# Antibody substitutions against a Caudoviricetes homing endonuclease

The target is a homing endonuclease from Caudoviricetes: MIVFRIEHPNGDGVWFKRDGTSRKAFIKDFVDNDIKGWLSCCKEYSYLRKYFSKTEWSKYSNKGCVISVYSAKDVKQYYDRSKNHTHLIFHPETAKLIKQLKI

The starting Fv, with heavy (H:) and light (L:) chains each numbered sequentially: VH: QVQLVQSGAEVKKPGASVKVSCKASGYIIEEYRMNWMRQAPGQGLEWMGWILGSVDLTTYADKFQGRVTFTLDTSISTAYMELSRLRSDDTAVYYCARIVSGDEDALDYWGQGTLVTVSS VL: DVVMTQSPLSLPVTLGQPASISCRSSQSLLMNNGNDDLHWYLQKPGQSPQLLIYLVSNRFSGVPDRFSGSGSGTDFTLKISRVEAEDVGVYYCMQNFNHRATFGQGTKLEIK

The predicted pose of the binder on its target:
């Protein structure tokens, strides 16, 4: 399955770090063995492009973030009951990086 | 307002090729997966594949692999489907359809359809 | 590929009566603690398909509330509480989770 993810140059995501901890102070870390080591993503490039504002895209571009395209073998939805929000996640160990696009 | 307008009906002989156009307005065509479907007379919908221009990716249904090519001309906001080595059972209405703006996997806007008739 | 099977294939209905259409998938469409990847389209006579319901139960913009969807896993249902003349056409279920869409055979709804 092809998935899309915005990443910092060090490989960290903009929602969560690679270890699954939250990047935002108001988002509680959750330690769930089912999602430890999984990464957040989008199924659609169009959704990723609309997920952030123009201001946020400029900020991530200035930080050197990239859009990574993966062929992922293991993909699932994760429902965060504390946020009433579903995340699409994939496992990096079974995924192949196809390409990266500058923002 | 999102709109997809397809090229007109075509009549082809077996062994020929056909190229159907799908002109998009109201959004940036290369940022959304453009899907292609067909519908033979009196039959159901059959998915043919998709193109995503911004990342130069295409996927074809196994049945059409090697016979179909999807292209995109972003300067005129137009997607193309070319089907080669036509057979009489390729007679169908061909549709383009856009993926939704979210991650819902639905097709929200469809072209009006293009009838391709293959006859000897 | 995921096979989608609809029942019935022909559905004659008296105006103002309820209608129900079943869709079954060859494998579970349920994502872990998420929505099922199941959508419904209506193709009116002489028209292209139009999105009716996405992710099992969400009505697309402009779709009347007499249309509702339900189900999970492999079994899904589209219901029309009171059939109107403009509801005539062919109804398709679709899945698309792995970016490889498959459609049911279609259910032709007709007024008796």
């Amino acid at each position: 399955m092809i998935v899309f993810r915005i990443e910092h140059p060090n490989g960290d995501g903009v929602w969560f770090k690679r270890d699954g901890t939250s990047r935002k102070a108001f988002i509680k870390d959750f330690v769930d063995n089912d999602i430890k080591g999984w990464l957040s993503c989008c199924k659609e490039y169009s959704y990723l492009r609309k997920y952030f504002s123009k201001t946020e895209w400029s900020k991530y571009s200035n930080k050197g973030c990239v859009i990574s395209v993966y062929s992922a073998k293991d993909v699932k939805q994760y429902y965060d009951r504390s946020k009433n929000h579903t995340h699409l996640i994939f496992h990096p160990e079974t995924a192949k990086l196809i390409k990266q696009l500058k923002i | 307002q999102v709109q997809l307008v397809q090229s007109g009906a075509e009549v082809k002989k077996p062994g020929a090729s056909v190229k159907v156009s799908c002109k998009a307005s109201g959004y940036i065509i290369e940022e959304y997966r453009m899907n292609w479907m067909r519908q033979a007379p009196g039959q159901g919908l059959e998915w043919m594949g998709w193109i995503l221009g911004s990342v130069d990716l295409t996927t074809y249904a196994d049945k059409f692999q090697g016979r179909v090519t999807f292209t995109l001309d972003t300067s005129i906001s137009t997607a193309y489907m070319e089907l080669s080595r036509l057979r009489s059972d390729d007679t169908a209405v061909y549709y383009c359809a856009r993926i939704v703006s979210g991650d819902e996997d639905a097709l929200d806007y469809w072209g009006q359809g293009t009838l391709v008739t293959v006859s000897s | 590929d995921v096979v989608m099977t609809q029942s019935p294939l022909s559905l004659p209905v008296t105006l103002g009566q309820p209608a129900s259409i079943s869709c079954r998938s060859s494998q579970s469409l349920l994502m872990n603690n998420g929505n099922d990847d199941l959508h419904w389209y209506l193709q009116k006579p002489g028209q292209s398909p139009q999105l009716l319901i996405y992710l099992v139960s969400n009505r697309f913009s402009g779709v009347p509330d007499r249309f509702s969807g339900s189900g999970s896993g492999t079994d899904f249902t589209l219901k029309i509480s009171r059939v109107e003349a403009e509801d005539v056409g062919v109804y398709y279920c679709m899945q698309n989770f792995n970016h490889r869409a498959t459609f049911g055979q279609g259910t032709k709804l007709e007024i008796k």

All structures and binding effects here are computed predictions, and none has been tested by experiment.

## Trial 1: H:D105S/L:H99S

In the starting design, H:D105 forms a salt bridge with target K43 but lies near the negative charge of target E44. L:H99 rests against K43 and hydrogen-bonds to the backbone of I2 and K43 (unprefixed residues are always the target's).

The pair outperforms the start in silico and becomes the parent, the design on which trials build. H:S105 hydrogen-bonds to both K43 and E44, while L:S99 makes no lasting contact. K43 also gains a salt bridge with L:D37 and a backbone hydrogen bond with L:N96. Relief of repulsion from E44 is plausible, though this trial cannot separate the substitutions.

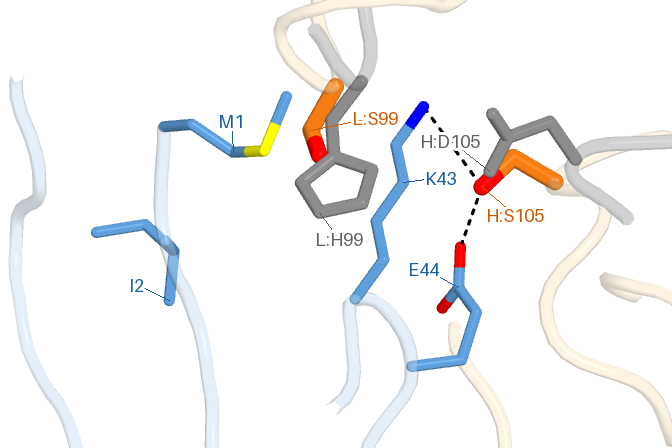
H:D105S/L:H99S near I2, K43 and E44, with old side chains gray, new ones orange and target residues blue. In every panel, a dashed line is a polar contact in that particular model; the text counts only contacts that most of the models share.

## Trial 2: H:D103L

H:D103, in CDR-H3, nestles against C42, K43 and Y47 and hydrogen-bonds to the backbone of K43 and E44. Leucine is expected to hurt, so the parent stays. H:L103 touches only T86, probably because a hydrocarbon side chain cannot accept the hydrogen bonds that hold aspartate in place.

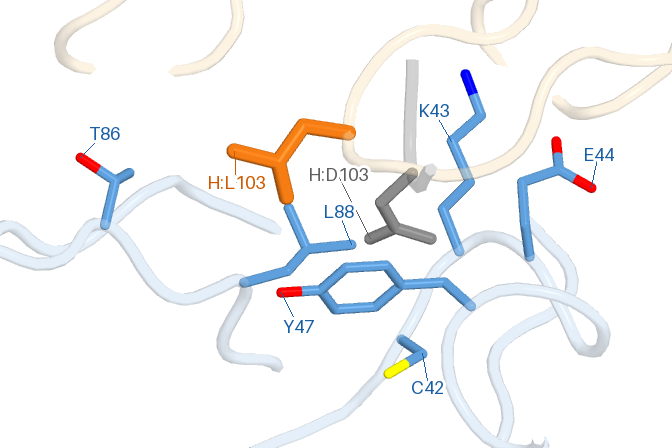
H:D103L with target C42, K43, E44, Y47 and T86.

## Trial 3: H:S105D

This substitution returns aspartate to the CDR-H3 position where serine bonds to K43 and E44. It underperforms by a wide margin in silico and is dropped. The modeled complex is too uncertain to interpret, but the result supports a preference for a neutral side chain beside E44.

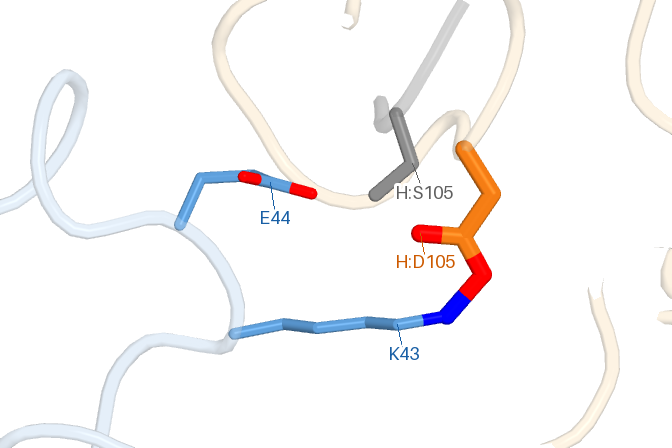
H:S105D beside target K43 and E44.

## Trial 4: H:E31Y/H:D103I

H:E31, in CDR-H1, touches Y45, forms a salt bridge with R49 and shares a backbone hydrogen bond with S46. H:D103 holds the C42–E44 loop.

Together, the substitutions are expected to hurt, and neither is kept. H:Y31 trades the salt bridge for a hydrogen bond, while H:I103 only grazes K43 and Y47. Either loss could contribute.

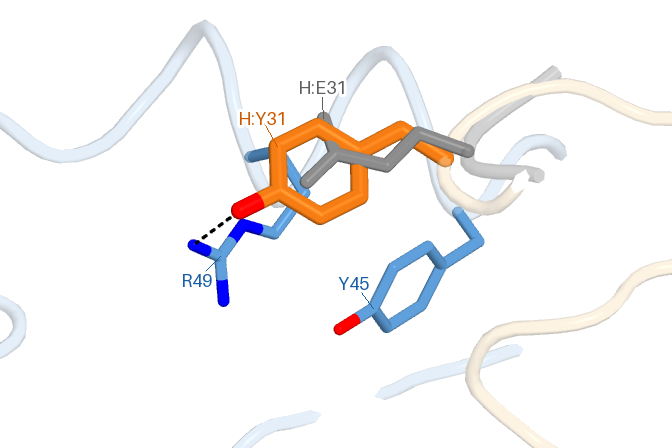
H:E31Y with target Y45 and R49.

## Trial 5: L:M31L

L:M31, in CDR-L1, lies against Q77. Leucine performs about the same in silico, so the parent keeps methionine. The Q77 contact persists, suggesting that either hydrophobic side chain can supply it.

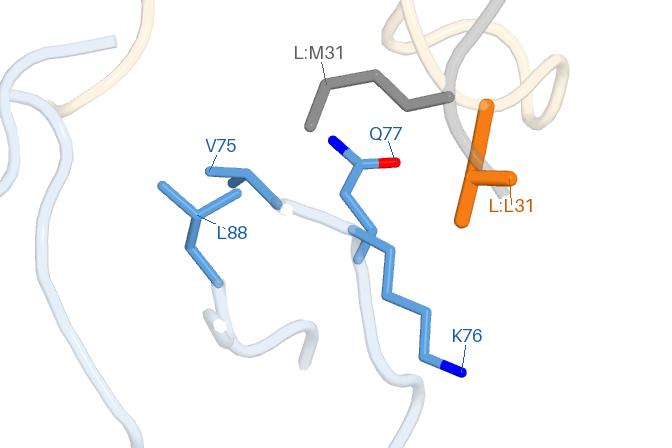
L:M31L near target V75, K76, Q77 and L88.

## Trial 6: H:E31R/H:S105P/L:D37I

H:E31 and L:D37 form salt bridges with R49 and K43, respectively, and H:S105 bonds to K43 and E44. The variant underperforms in silico and is set aside. H:R31 brings positive charge close to R49, while H:P105 and L:I37 touch K43 without polar bonds. Repulsion and lost bonding are both plausible causes.

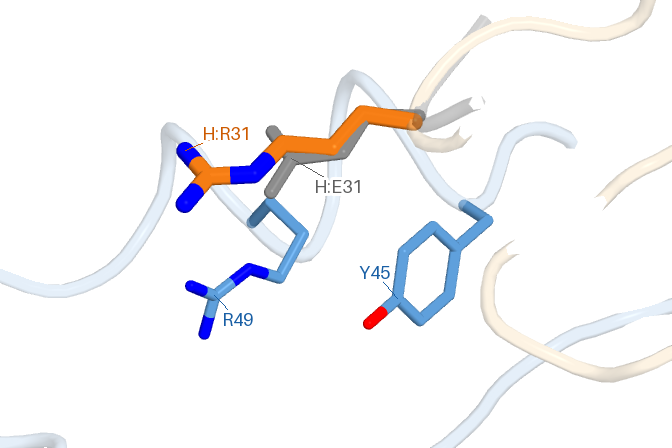
H:E31R with target Y45 and R49.

## Trial 7: L:D37Y

Here only L:D37, the CDR-L1 salt-bridge partner of K43, changes. Tyrosine is expected to help, and this variant becomes the parent.

L:Y37 lies against K43 and L:M31 reaches V75, although some heavy-chain contacts disappear. Lysine carries its charge on a long hydrocarbon stem, and a broad aromatic ring may suit that shape well enough to outweigh the lost salt bridge.

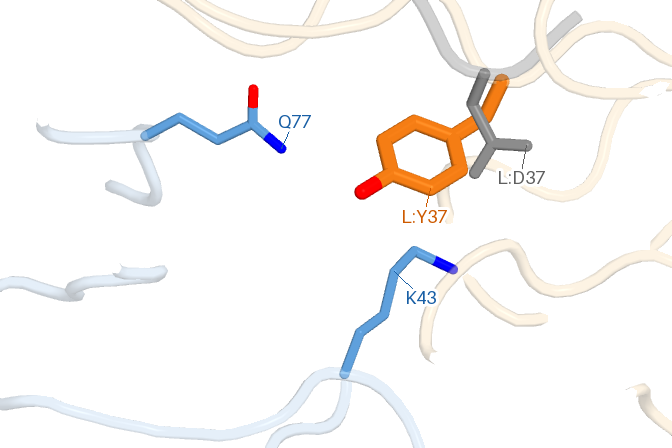
L:D37Y with target K43 and Q77.

## Trial 8: H:D103I

In the new parent, H:D103 still bonds to the backbone of K43 and E44. Isoleucine, now tried alone, underperforms sharply in silico and is discarded. It retains only the Y47 contact. As with leucine, losing the hydrogen-bond acceptors is the likely cost, and added contacts elsewhere in CDR-H3 do not make up for it.

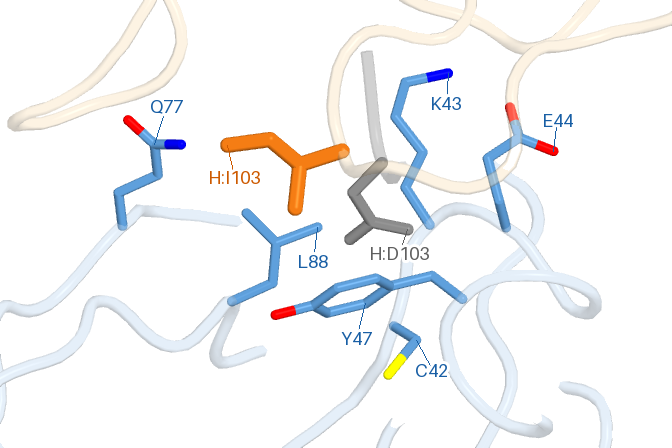
H:D103I with target C42, K43, E44 and Y47.

## Trial 9: L:Y37K/L:S99N

L:Y37 rests on K43, while L:S99, in CDR-L3, just brushes I2. This pair is expected to hurt, leaving the parent unchanged. L:N99 gains a hydrogen bond to the I2 backbone, but L:K37 sets one lysine against another, and L:M31 and L:F97 lose contacts. Replacing the ring with a positive charge may be responsible, though that substitution is not isolated.

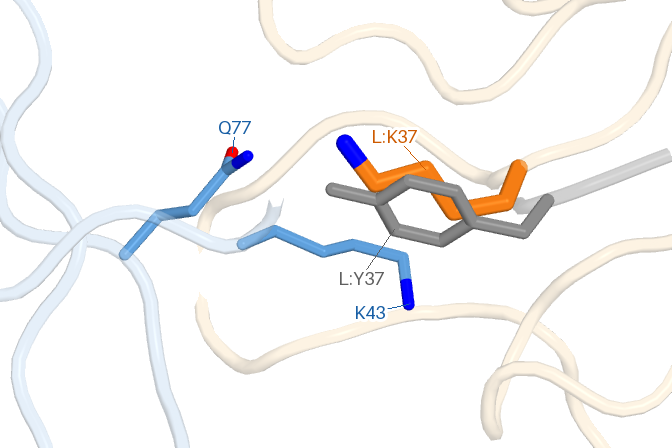
L:Y37K with target K43 and Q77.

## Trial 10: H:S54V/H:I99P/L:M31K

H:S54 touches Y45, H:I99 touches E44, and L:M31 now sits among M1, V75, K76 and L88. In silico, the combination greatly underperforms the parent, which stays. No reliable binding arrangement emerges, so contacts cannot explain the result. Proline might distort CDR-H3, or lysine might fit poorly among mostly hydrophobic neighbors.

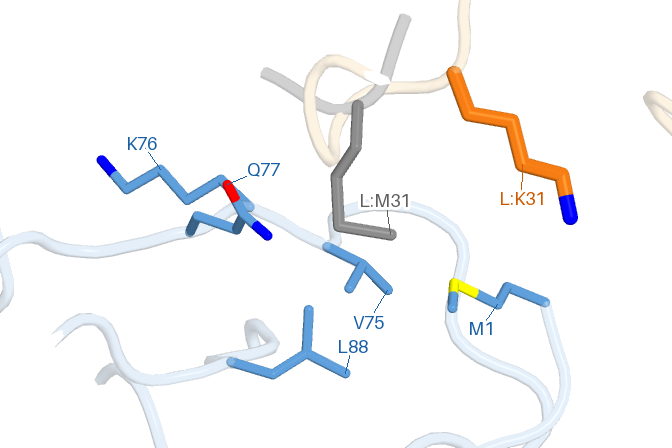
L:M31K among target M1, V75, K76 and L88.

## Trial 11: H:I99T/H:D103F/L:N32S

H:I99 contacts E44, H:D103 holds the K43–E44 backbone, and L:N32 touches K76 while sharing a backbone hydrogen bond with Q77.

The set is expected to hurt considerably and is not retained. H:T99 still meets E44, but L:S32 loses the Q77 bond and H:F103 only skims K43 and Q77. The loss of aspartate fits earlier results, although the other substitutions may contribute.

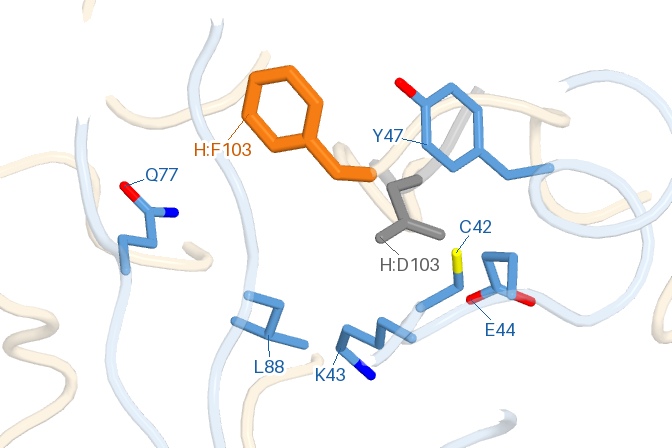
H:D103F with target K43, E44, Y47 and Q77.

## Trial 12: H:L52M/H:D56E/H:G102M

In CDR-H2, H:L52 lies against F4 and Y45, and H:D56 makes a backbone hydrogen bond with K99. H:G102, in CDR-H3, lightly contacts E44 and Y47.

This variant underperforms heavily in silico and is dropped. H:M52 loses F4, H:E56 keeps the K99 bond, and H:M102 settles against Y47. With contacts both gained and lost, the size of the decline is unexplained, though replacing glycine may strain the loop.

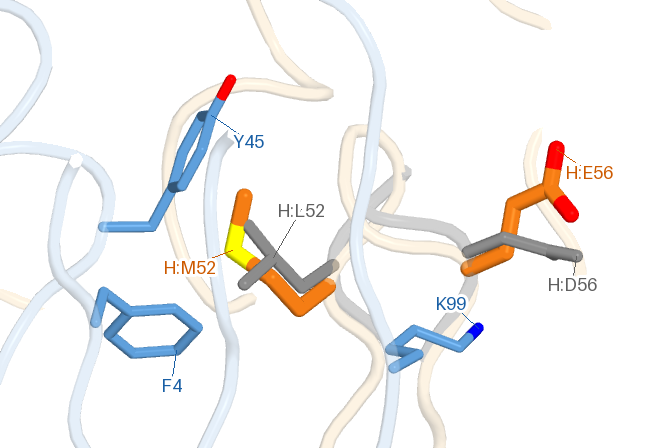
H:L52M/H:D56E with target F4, Y45 and K99.

## Trial 13: H:S101N/L:G34V/L:S99H

The outgoing residues make only glancing contacts: H:S101 with S46, Y47 and K50, L:G34 with Q77, and L:S99 with I2. The combination outperforms the parent in silico and replaces it.

H:N101 remains marginal, but L:V34 meets V75 and K76, and neighboring L:N35 bonds to Q77. L:H99, the starting residue, fits against I2 and K43 and hydrogen-bonds to both. The light-chain contacts offer a likely explanation, but no single substitution can take the credit.

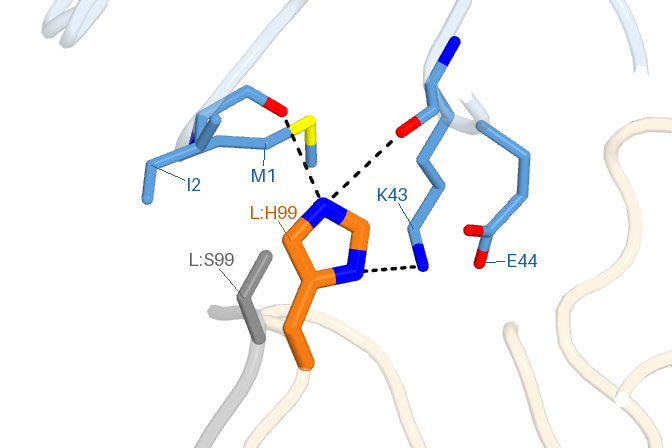
L:S99H with target M1, I2, K43 and E44.

## Trial 14: H:E31F/H:S54W/L:N96W

H:E31 and H:S54 both touch Y45, and L:N96, in CDR-L3, makes a backbone hydrogen bond with K43. These aromatic substitutions are expected to hurt substantially, so the parent stands.

H:F31 and H:W54 both engage Y45, but L:W96 has no stable contact and L:H99 loses its hydrogen bonds to K43. Disruption around K43 may outweigh anything gained near Y45.

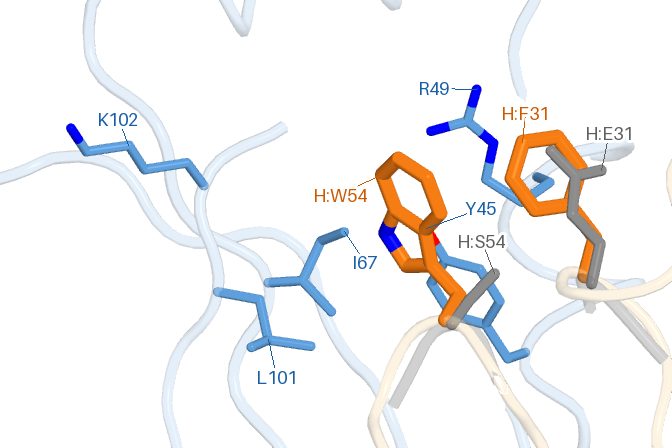
H:E31F/H:S54W near target Y45, R49 and L101.

## Trial 15: H:L52A

H:L52 sits against the rings of F4 and Y45. Alanine underperforms in silico and is not adopted. It makes no persistent contact, and H:E31 loses Y45 while H:V55 loses V69. A methyl group is probably too short to fill this hydrophobic patch.

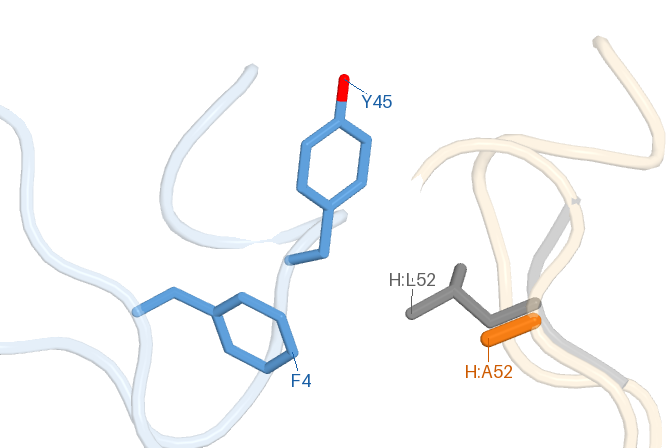
H:L52A with target F4 and Y45.

## What the predictions favor

The best design comes from trial 13 and far outperforms the start in silico. Its net substitutions are H:S101N/H:D105S/L:G34V/L:D37Y.

Its sequence is: VH: QVQLVQSGAEVKKPGASVKVSCKASGYIIEEYRMNWMRQAPGQGLEWMGWILGSVDLTTYADKFQGRVTFTLDTSISTAYMELSRLRSDDTAVYYCARIVNGDESALDYWGQGTLVTVSS VL: DVVMTQSPLSLPVTLGQPASISCRSSQSLLMNNVNDYLHWYLQKPGQSPQLLIYLVSNRFSGVPDRFSGSGSGTDFTLKISRVEAEDVGVYYCMQNFNHRATFGQGTKLEIK

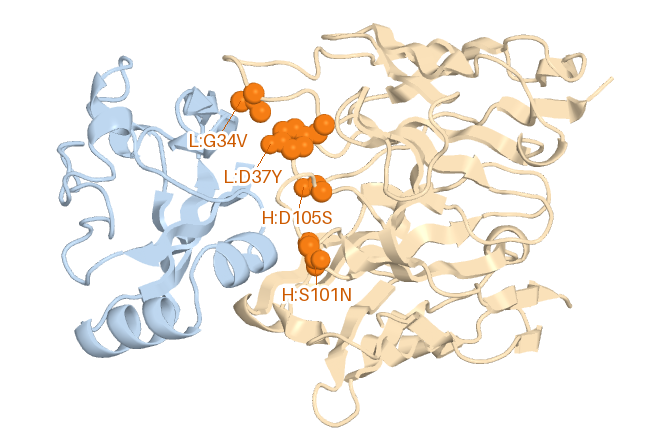
The final complex, with the target pale blue, the binder pale orange and side chains that differ from the start as orange spheres.

The confidently modeled interface centers on target K43 and E44. The predictions favor aspartate at H:103 to bond with their backbone, a small neutral hydroxyl at H:105 to bond with both residues, and tyrosine at L:37 against K43. L:N96 and L:H99 add hydrogen bonds, and H:R33 pairs with E44.

Nearby, hydrophobic H:L52 and H:V55 cover F4 and Y45. L:V34 and L:N35 extend the interface across V75–Q77, although their individual value is untested.

The predictions argue against hydrophobic residues at H:103, negative charge at H:105 and shortening H:L52 to alanine. On weaker evidence from combined substitutions, they also disfavor positive charges at H:31 or L:37 and a bulky ring at L:96.